# Design review: a minibinder against a Yersinia head decoration protein

The target was the head decoration protein from the Yersinia pseudotuberculosis complex.

Target sequence: MATYTEPKHIGDLLLVEVKPGWTKDRGTVVAGLNLILGTVLARVAGKYQPLDVSGISSAKKAIGILAHNIDTTNGERPAVIIARGAAVFTSALTWPTGITEAQKSTALTELETLGIITREAI

Starting binder sequence: SVLSAEELRRLLRRLRREFYDFLLEEYMNGEYDEDDPELNEIYRSYNRASIAYERARERGERALRRFFSSPRMSREVQETYRRFLRYRERRRRR

Here is the predicted structure of the unmutated complex.
């Protein structure tokens, strides 16, 4: 069976951040979710949700990365987002089920235009 | 005083985890002070090491071996970690 895995830390995702107060944003994650650190996010009507590559308009645009675990099962909650000026480990990103490699490439390009670049862990 | 390559790799990862956890907590609690000169010096020192590591990774395995074998980098990362630990302890003793 799977071994016990230590909880992820933001340092497992974030390799470089340009400026702590600038790289991060605060925002609201919609209700009904249980998300982990590293989830690639979209922003719809001002609130954050997981990237939805089957969605319409803003729901399929990558605009940030969740900086910590969050559980919104009982209602929307504030969260911290890596929004700009960072290098992150590609292997620490969490993608929606069924995403294709082409869709990942598009999302990574969208993140790069915000100043979020990706690197491989070694 | 100079760390082995494996020791430096472990220390750099530990420093990244602990320091970024600390910064995230301060940000979430509304206590991150962008004008704190001691914190900013720790941050600049860490960021110098972090950027050097990232660039070595991009250049490949030989560059990474040089990075992790560097006595200068070993001293810088150890000093950064010691300064961070002292800083964090002072912040938590209130």
């Amino acid at each position: 069976m799977a071994t016990y895995t230590e909880p992820k830390h933001i340092g497992d995702l974030l390799l470089v951040e340009v400026k702590p107060g600038w790289t991060k944003d605060r925002g609201t994650v919609v209700a009904g979710l249980n998300l982990i650190l590293g989830t690639v996010l979209a922003r719809v009507a001002g609130k954050y949700q997981p990237l939805d590559v089957s969605g319409i308009s803003s729901a399929k645009k990558a605009i940030g990365i969740l900086a910590h675990n969050i559980d919104t099962t009982n209602g929307e909650r504030p969260a911290v987002i890596i929004a700009r000026g960072a290098a992150v480990f590609t292997s620490a990103l969490t993608w929606p089920t069924g995403i294709t490699e082409a869709q990942k490439s598009t999302a990574l390009t969208e993140l790069e235009t915000l100043g979020i670049i990706t690197r491989e862990a070694i | 005083s100079v760390l082995s390559a494996e020791e430096l790799r472990r220390l750099l990862r530990r420093l990244r985890r602990e320091f970024y956890d600390f910064l995230l907590e301060e940000y979430m609690n509304g206590e991150y002070d962008e004008d704190d000169p001691e914190l900013n010096e720790i941050y600049r020192s860490y960021n110098r090491a972090s950027i050097a590591y990232e660039r070595a990774r991009e250049r490949g395995e030989r560059a990474l071996r040089r990075f992790f074998s560097s006595p200068r980098m070993s001293r810088e990362v150890q000093e950064t970690y010691r300064r961070f630990l002292r800083y964090r302890e002072r912040r938590r003793r209130r």

Nothing was measured at the bench; all structures and effects on binding were computed predictions.

## Helix 1 along the target surface

Trial 1 made R16A+R17K+Y27L, and the model output was severely impaired binding. In the starting binder, Arg16 hydrogen-bonded to the backbone of target Gly11, Arg17 formed salt bridges with target Glu6 and Asp12, and Tyr27 lay across target Gly21, Lys24, Arg26 and Val80. The variant could not be placed reliably, so its contacts were unknown and no single substitution could be blamed.

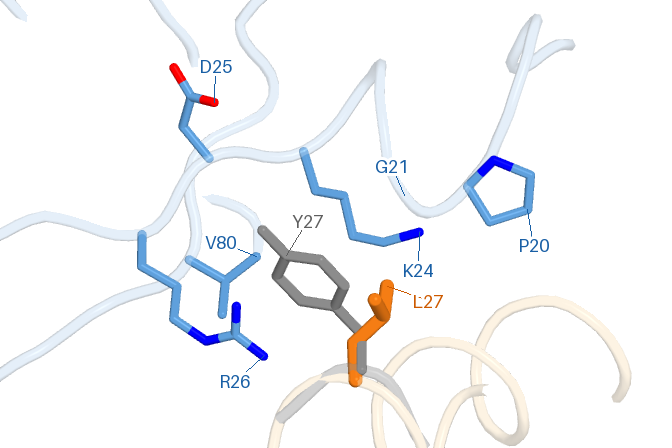
Y27L is overlaid on the earlier design's pose near target Gly21, Lys24, Arg26 and Val80, with the old side chain gray, the new one orange and target residues blue. Each close-up shows one of several predicted models, with close polar atoms joined by dashes; the discussion ignores those that don't recur across predictions.

In trial 2, the predicted consequence of L23W was weakened binding. Binder Leu23 had rested against target Pro20, whereas tryptophan found no lasting partner, and binder Ser50 lost its hydrogen bond to the backbone of target Leu15. The indole may have been too bulky, shifting its neighbours. The starting design remained the running best.

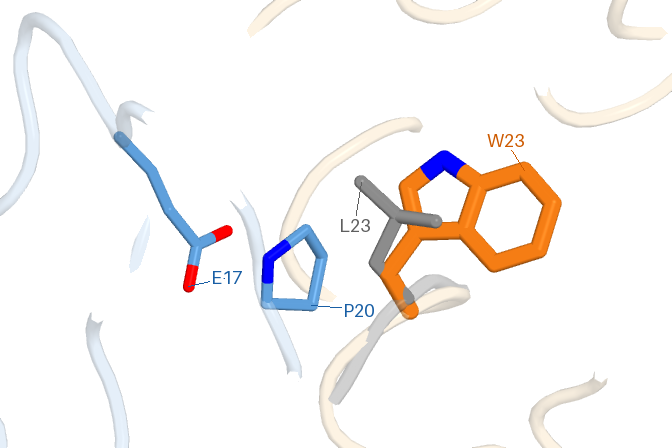
L23W is shown beside target Glu17 and Pro20.

## Helix 2 against target Leu15 and Arg119

Trial 3 made S50A, and predicted affinity improved. Alanine gave up the serine's hydrogen bond and only grazed target Leu15 and Val16. However, binder Tyr46 took over the bond to the Leu15 backbone, while binder Tyr43 and Tyr53 gained bonds to the backbones of target Lys19 and Ile122, respectively. A small nonpolar residue seemingly let the surrounding tyrosines settle better. S50A was carried forward.

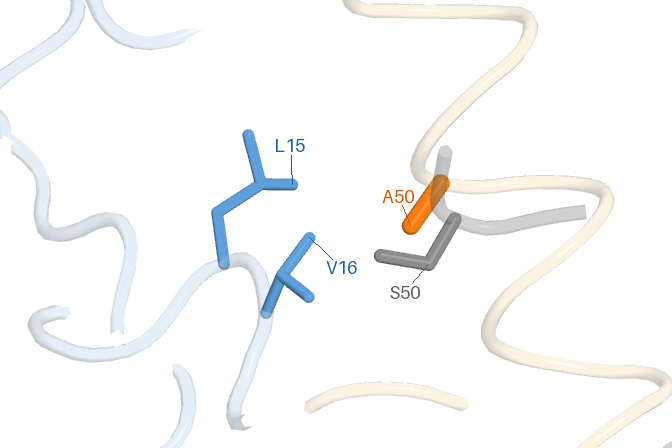
S50A is shown with target Leu15 and Val16.

Following R57Q in trial 4, the binder was predicted to bind more strongly. In the running best, binder Arg57 had sat close to target Arg119, pairing two positive charges. Neutral glutamine instead hydrogen-bonded to the backbone of target Glu120 and leaned on Ile122. Binder Arg9 and Asn47 also gained bonds to the target backbone, at Ile122 and Glu17. Relief of repulsion was a likely cause, and R57Q joined the running best.

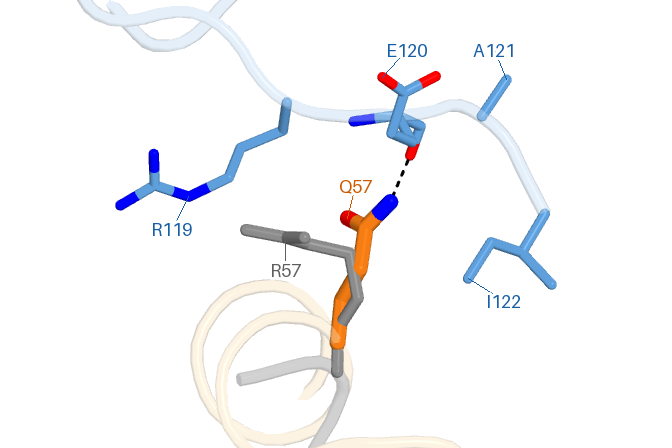
R57Q is shown with target Arg119, Glu120, Ala121 and Ile122.

## The contact with target His9

For D21N in trial 5, the model indicated impaired binding. Binder Asp21, on helix 1, had nestled against target His9 and hydrogen-bonded to it; asparagine lost both contacts and merely brushed target Ile10. Since the two side chains are similar in size, the histidine probably favored the carboxylate as a stronger hydrogen-bond acceptor. Asp21 was retained.

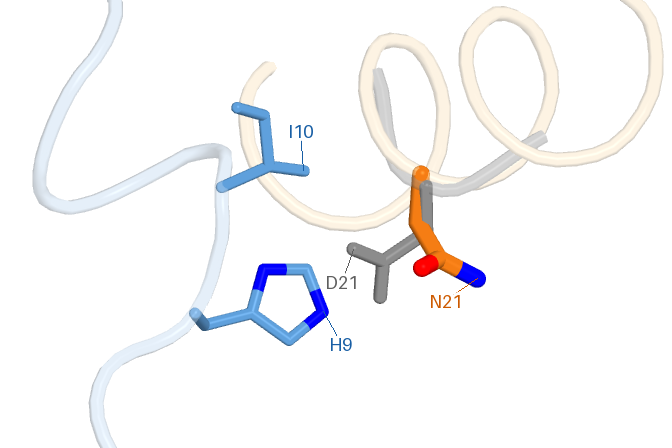
D21N is shown beside target His9 and Ile10.

## The target's C-terminus and the binder's periphery

The computed consequence of Y53F, in trial 6, was preserved binding. Removing the hydroxyl from this helix 2 residue cost a hydrogen bond to the backbone of target Ile122, but the ring kept its contact with target Leu15 and now lay against Ile122. Packing may have offset the lost bond. The running best stood.

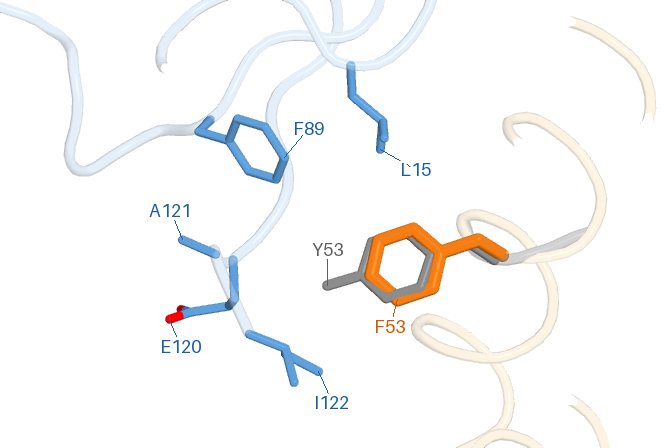
Y53F is shown with target Leu15, Phe89 and Ile122.

Trial 7 placed R86E on helix 4, and predicted affinity was essentially unaltered. Neither side chain engaged the target consistently, which probably explained why a charge reversal was tolerated. It was not adopted.

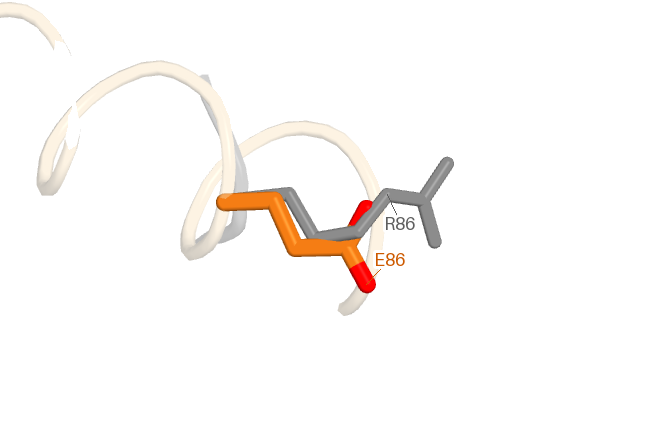
R86E is shown with no target residue near enough to draw.

After L64M on helix 3, in trial 8, the binder was expected to bind about as strongly as before. Leucine had packed against target Ile122, while methionine scarcely reached it, suggesting a minor contact. As in the two preceding trials, binder Arg9 lost its hydrogen bond to Ile122 without evident cost. Leu64 stayed in the binder.

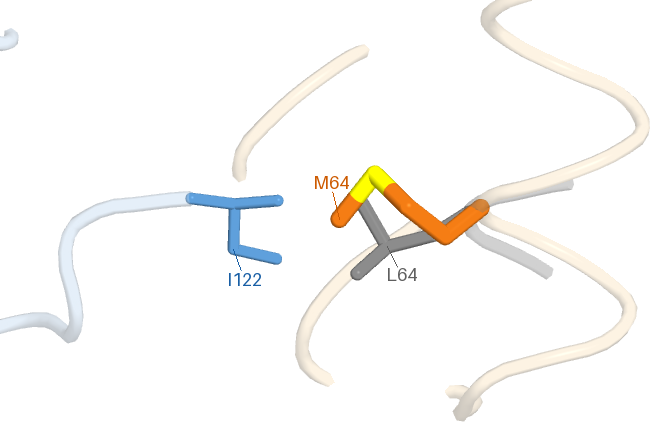
L64M is shown beside target Ile122.

## The target's Leu15 patch and Pro20 turn

Trial 9 combined R16Y+Y32L+I51T, and the model returned greatly impaired binding. Tyrosine at binder position 16 touched target Leu15 and Ile122, but lacked the arginine's bond to target Gly11 and its packing against Gly11 and Phe89. In the binder's loop, Leu32 preserved the contact with target Pro20, while Thr51 on helix 2 lost the isoleucine's contact with target Val16. Either position 16 or 51 could have accounted for the drop, and the variant was discarded.

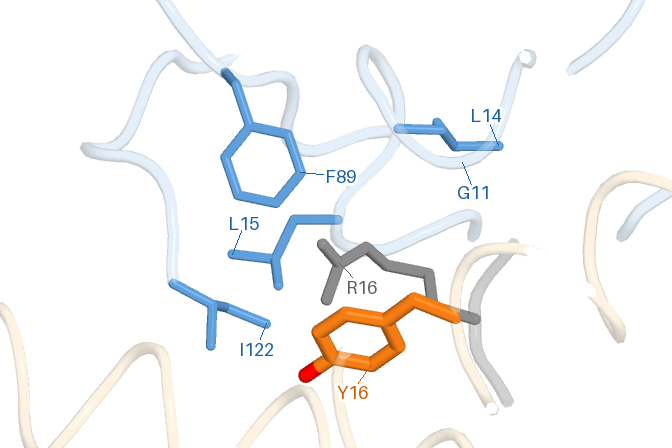
R16Y is shown with target Gly11, Leu15, Phe89 and Ile122.

In trial 10, L12F+Y32L+E54M had the predicted effect of strengthening binding. On helix 1, Phe12 reached target Leu15 and Ile122, where leucine had made no stable contact. Binder Leu32 again met target Pro20. On helix 2, Met54 surrendered the glutamate's salt bridge with target Arg119 but still lay against Arg119 and Leu15. More nonpolar cover around Leu15 was a plausible explanation, though no substitution was isolated. All three entered the running best.

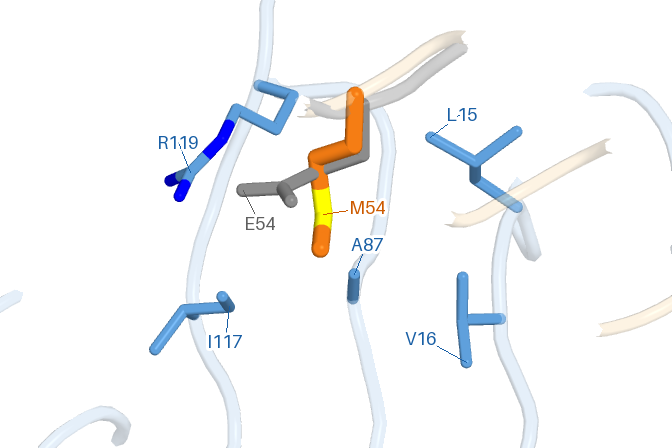
E54M is shown with target Leu15, Val16, Ile117 and Arg119.

With R16L+Y27R+Y53L in trial 11, predicted affinity was heavily compromised. Binder Leu16 kept the packing against target Gly11, Leu15 and Phe89, but its side chain could not hydrogen-bond. Binder Arg27 lost target Gly21 and Arg26 and brought a positive charge to an already basic patch. Binder Leu53 still touched target Ile122, but lost the bond to its backbone and the contact with target Leu15. These losses could not be weighed separately, and none of the substitutions was kept.

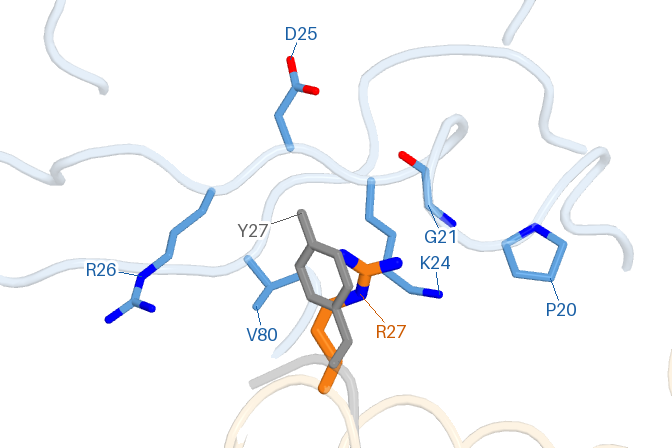
Y27R is shown with target Gly21, Lys24, Arg26 and Val80.

Following L32M in trial 12, modelled binding was about as strong as before. Methionine rested on target Pro20 just as leucine had, so this loop position appeared to accept either nonpolar shape. The running best kept leucine.

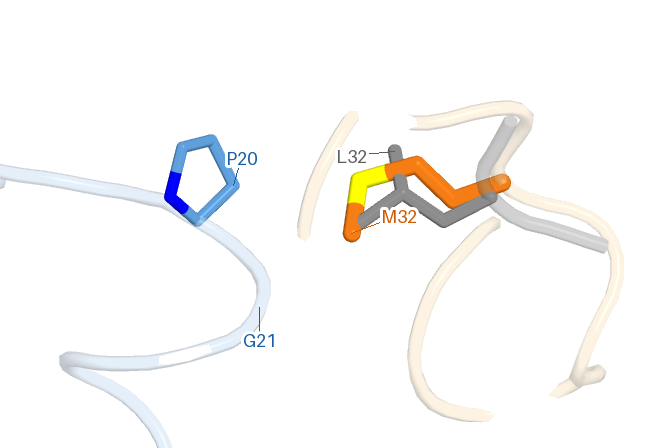
L32M is shown beside target Pro20 and Gly21.

## The interface rim and the target's Lys24 to Arg26 strand

The model output for R9K, in trial 13, was essentially unaltered binding. Binder Arg9, on helix 1, had leaned on target Ile122, whereas lysine made no persistent contact. That interaction seemed dispensable, and the running best did not change.

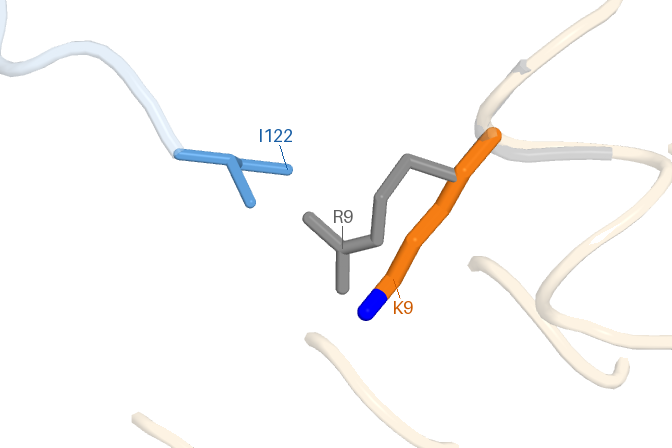
R9K is shown near target Ile122.

Trial 14 made Y27D+A50R+Y53W, with sharply weakened binding as the predicted consequence. Binder Asp27 formed a salt bridge with target Lys24, but approached the like charge of target Glu17 and lost Gly21, Arg26 and Val80. Binder Arg50 pressed against target Leu15 and Val16, while binder Trp53, Phe12 and Arg16 were all left out of contact with Leu15. Loss of the ring at 27 and crowding on helix 2 may both have contributed. The variant was set aside.

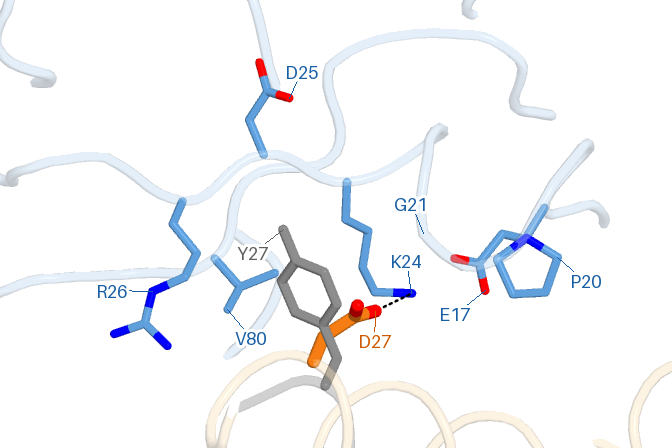
Y27D is shown with target Glu17, Lys24, Arg26 and Val80.

For Y46W on helix 2, in trial 15, computed affinity was about the same. Tryptophan lost the tyrosine's hydrogen bond to the backbone of target Leu15 and only skimmed that residue. Binder Phe12 also left Leu15, while binder Ile51 gained a contact with target Val16. The contacts did not clearly explain why these losses cost so little. Tyr46 stayed in the binder.

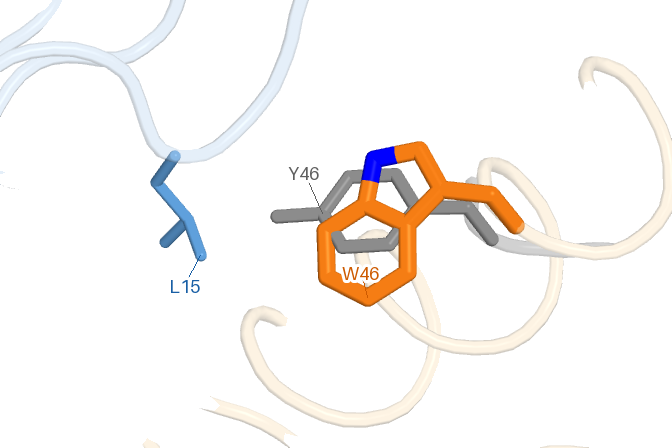
Y46W is shown beside target Leu15.

Following Y27F in trial 16, the binder was predicted to hold the target about as strongly as before. Phenylalanine kept the packing against target Gly21, Lys24, Arg26 and Val80, and added Asp25. The hydrogen bond to Arg26 came from the binder's backbone and survived, so the hydroxyl appeared unnecessary. The substitution was not carried forward.

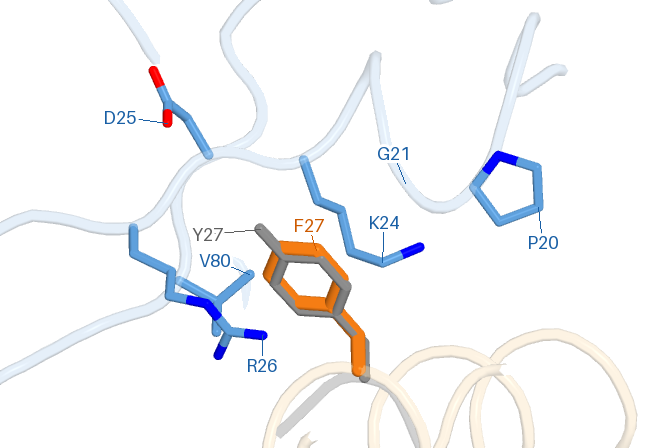
Y27F is shown with target Gly21, Lys24, Asp25, Arg26 and Val80.

## The whole interface

The overall best was the trial 10 design, carrying L12F+Y32L+S50A+E54M+R57Q. It was predicted to bind far better than the starting design, with a confidently modelled interface.

Final binder sequence: SVLSAEELRRLFRRLRREFYDFLLEEYMNGELDEDDPELNEIYRSYNRAAIAYMRAQERGERALRRFFSSPRMSREVQETYRRFLRYRERRRRR

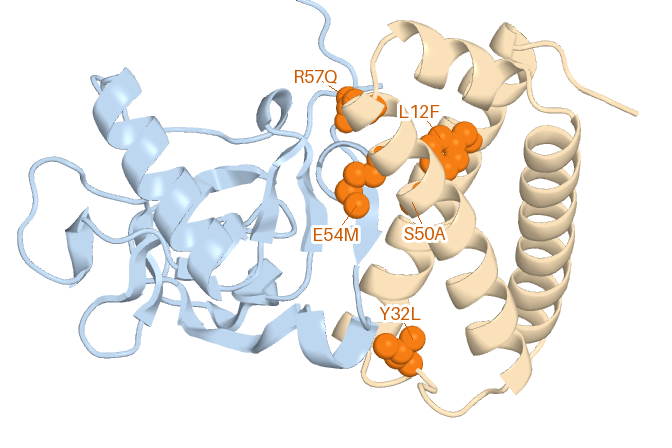
The final complex is shown with the target pale blue, the binder pale orange and the side chains that differ from the start as orange spheres.

On binder helix 1, the predictions favored aspartate at 21 for target His9 and an aromatic ring, tyrosine or phenylalanine, at 27 across target Lys24, Arg26 and Val80. Arginine at 16 both packed and bonded to target Gly11; every variant replacing it fared far worse, though always with other substitutions present. Binder Arg17 supplied salt bridges but was never varied alone. Binder Tyr20 and Tyr43 bonded to the target backbone and went untested.

Around target Leu15 and Ile122, the predictions favored a small alanine at binder position 50, tyrosine or phenylalanine at 53, and nonpolar Phe12 and Met54, which arrived together with Leu32 at target Pro20. Beside target Arg119, they preferred neutral glutamine to arginine at binder position 57. Binder positions 9, 32, 46, 64 and 86 each tolerated the single substitution tried.

The predictions argued against tryptophan at binder position 23 and asparagine at 21. Less certainly, because the evidence came from combined substitutions, they also disfavored charged or aliphatic residues at 27 and a bulky side chain at 50.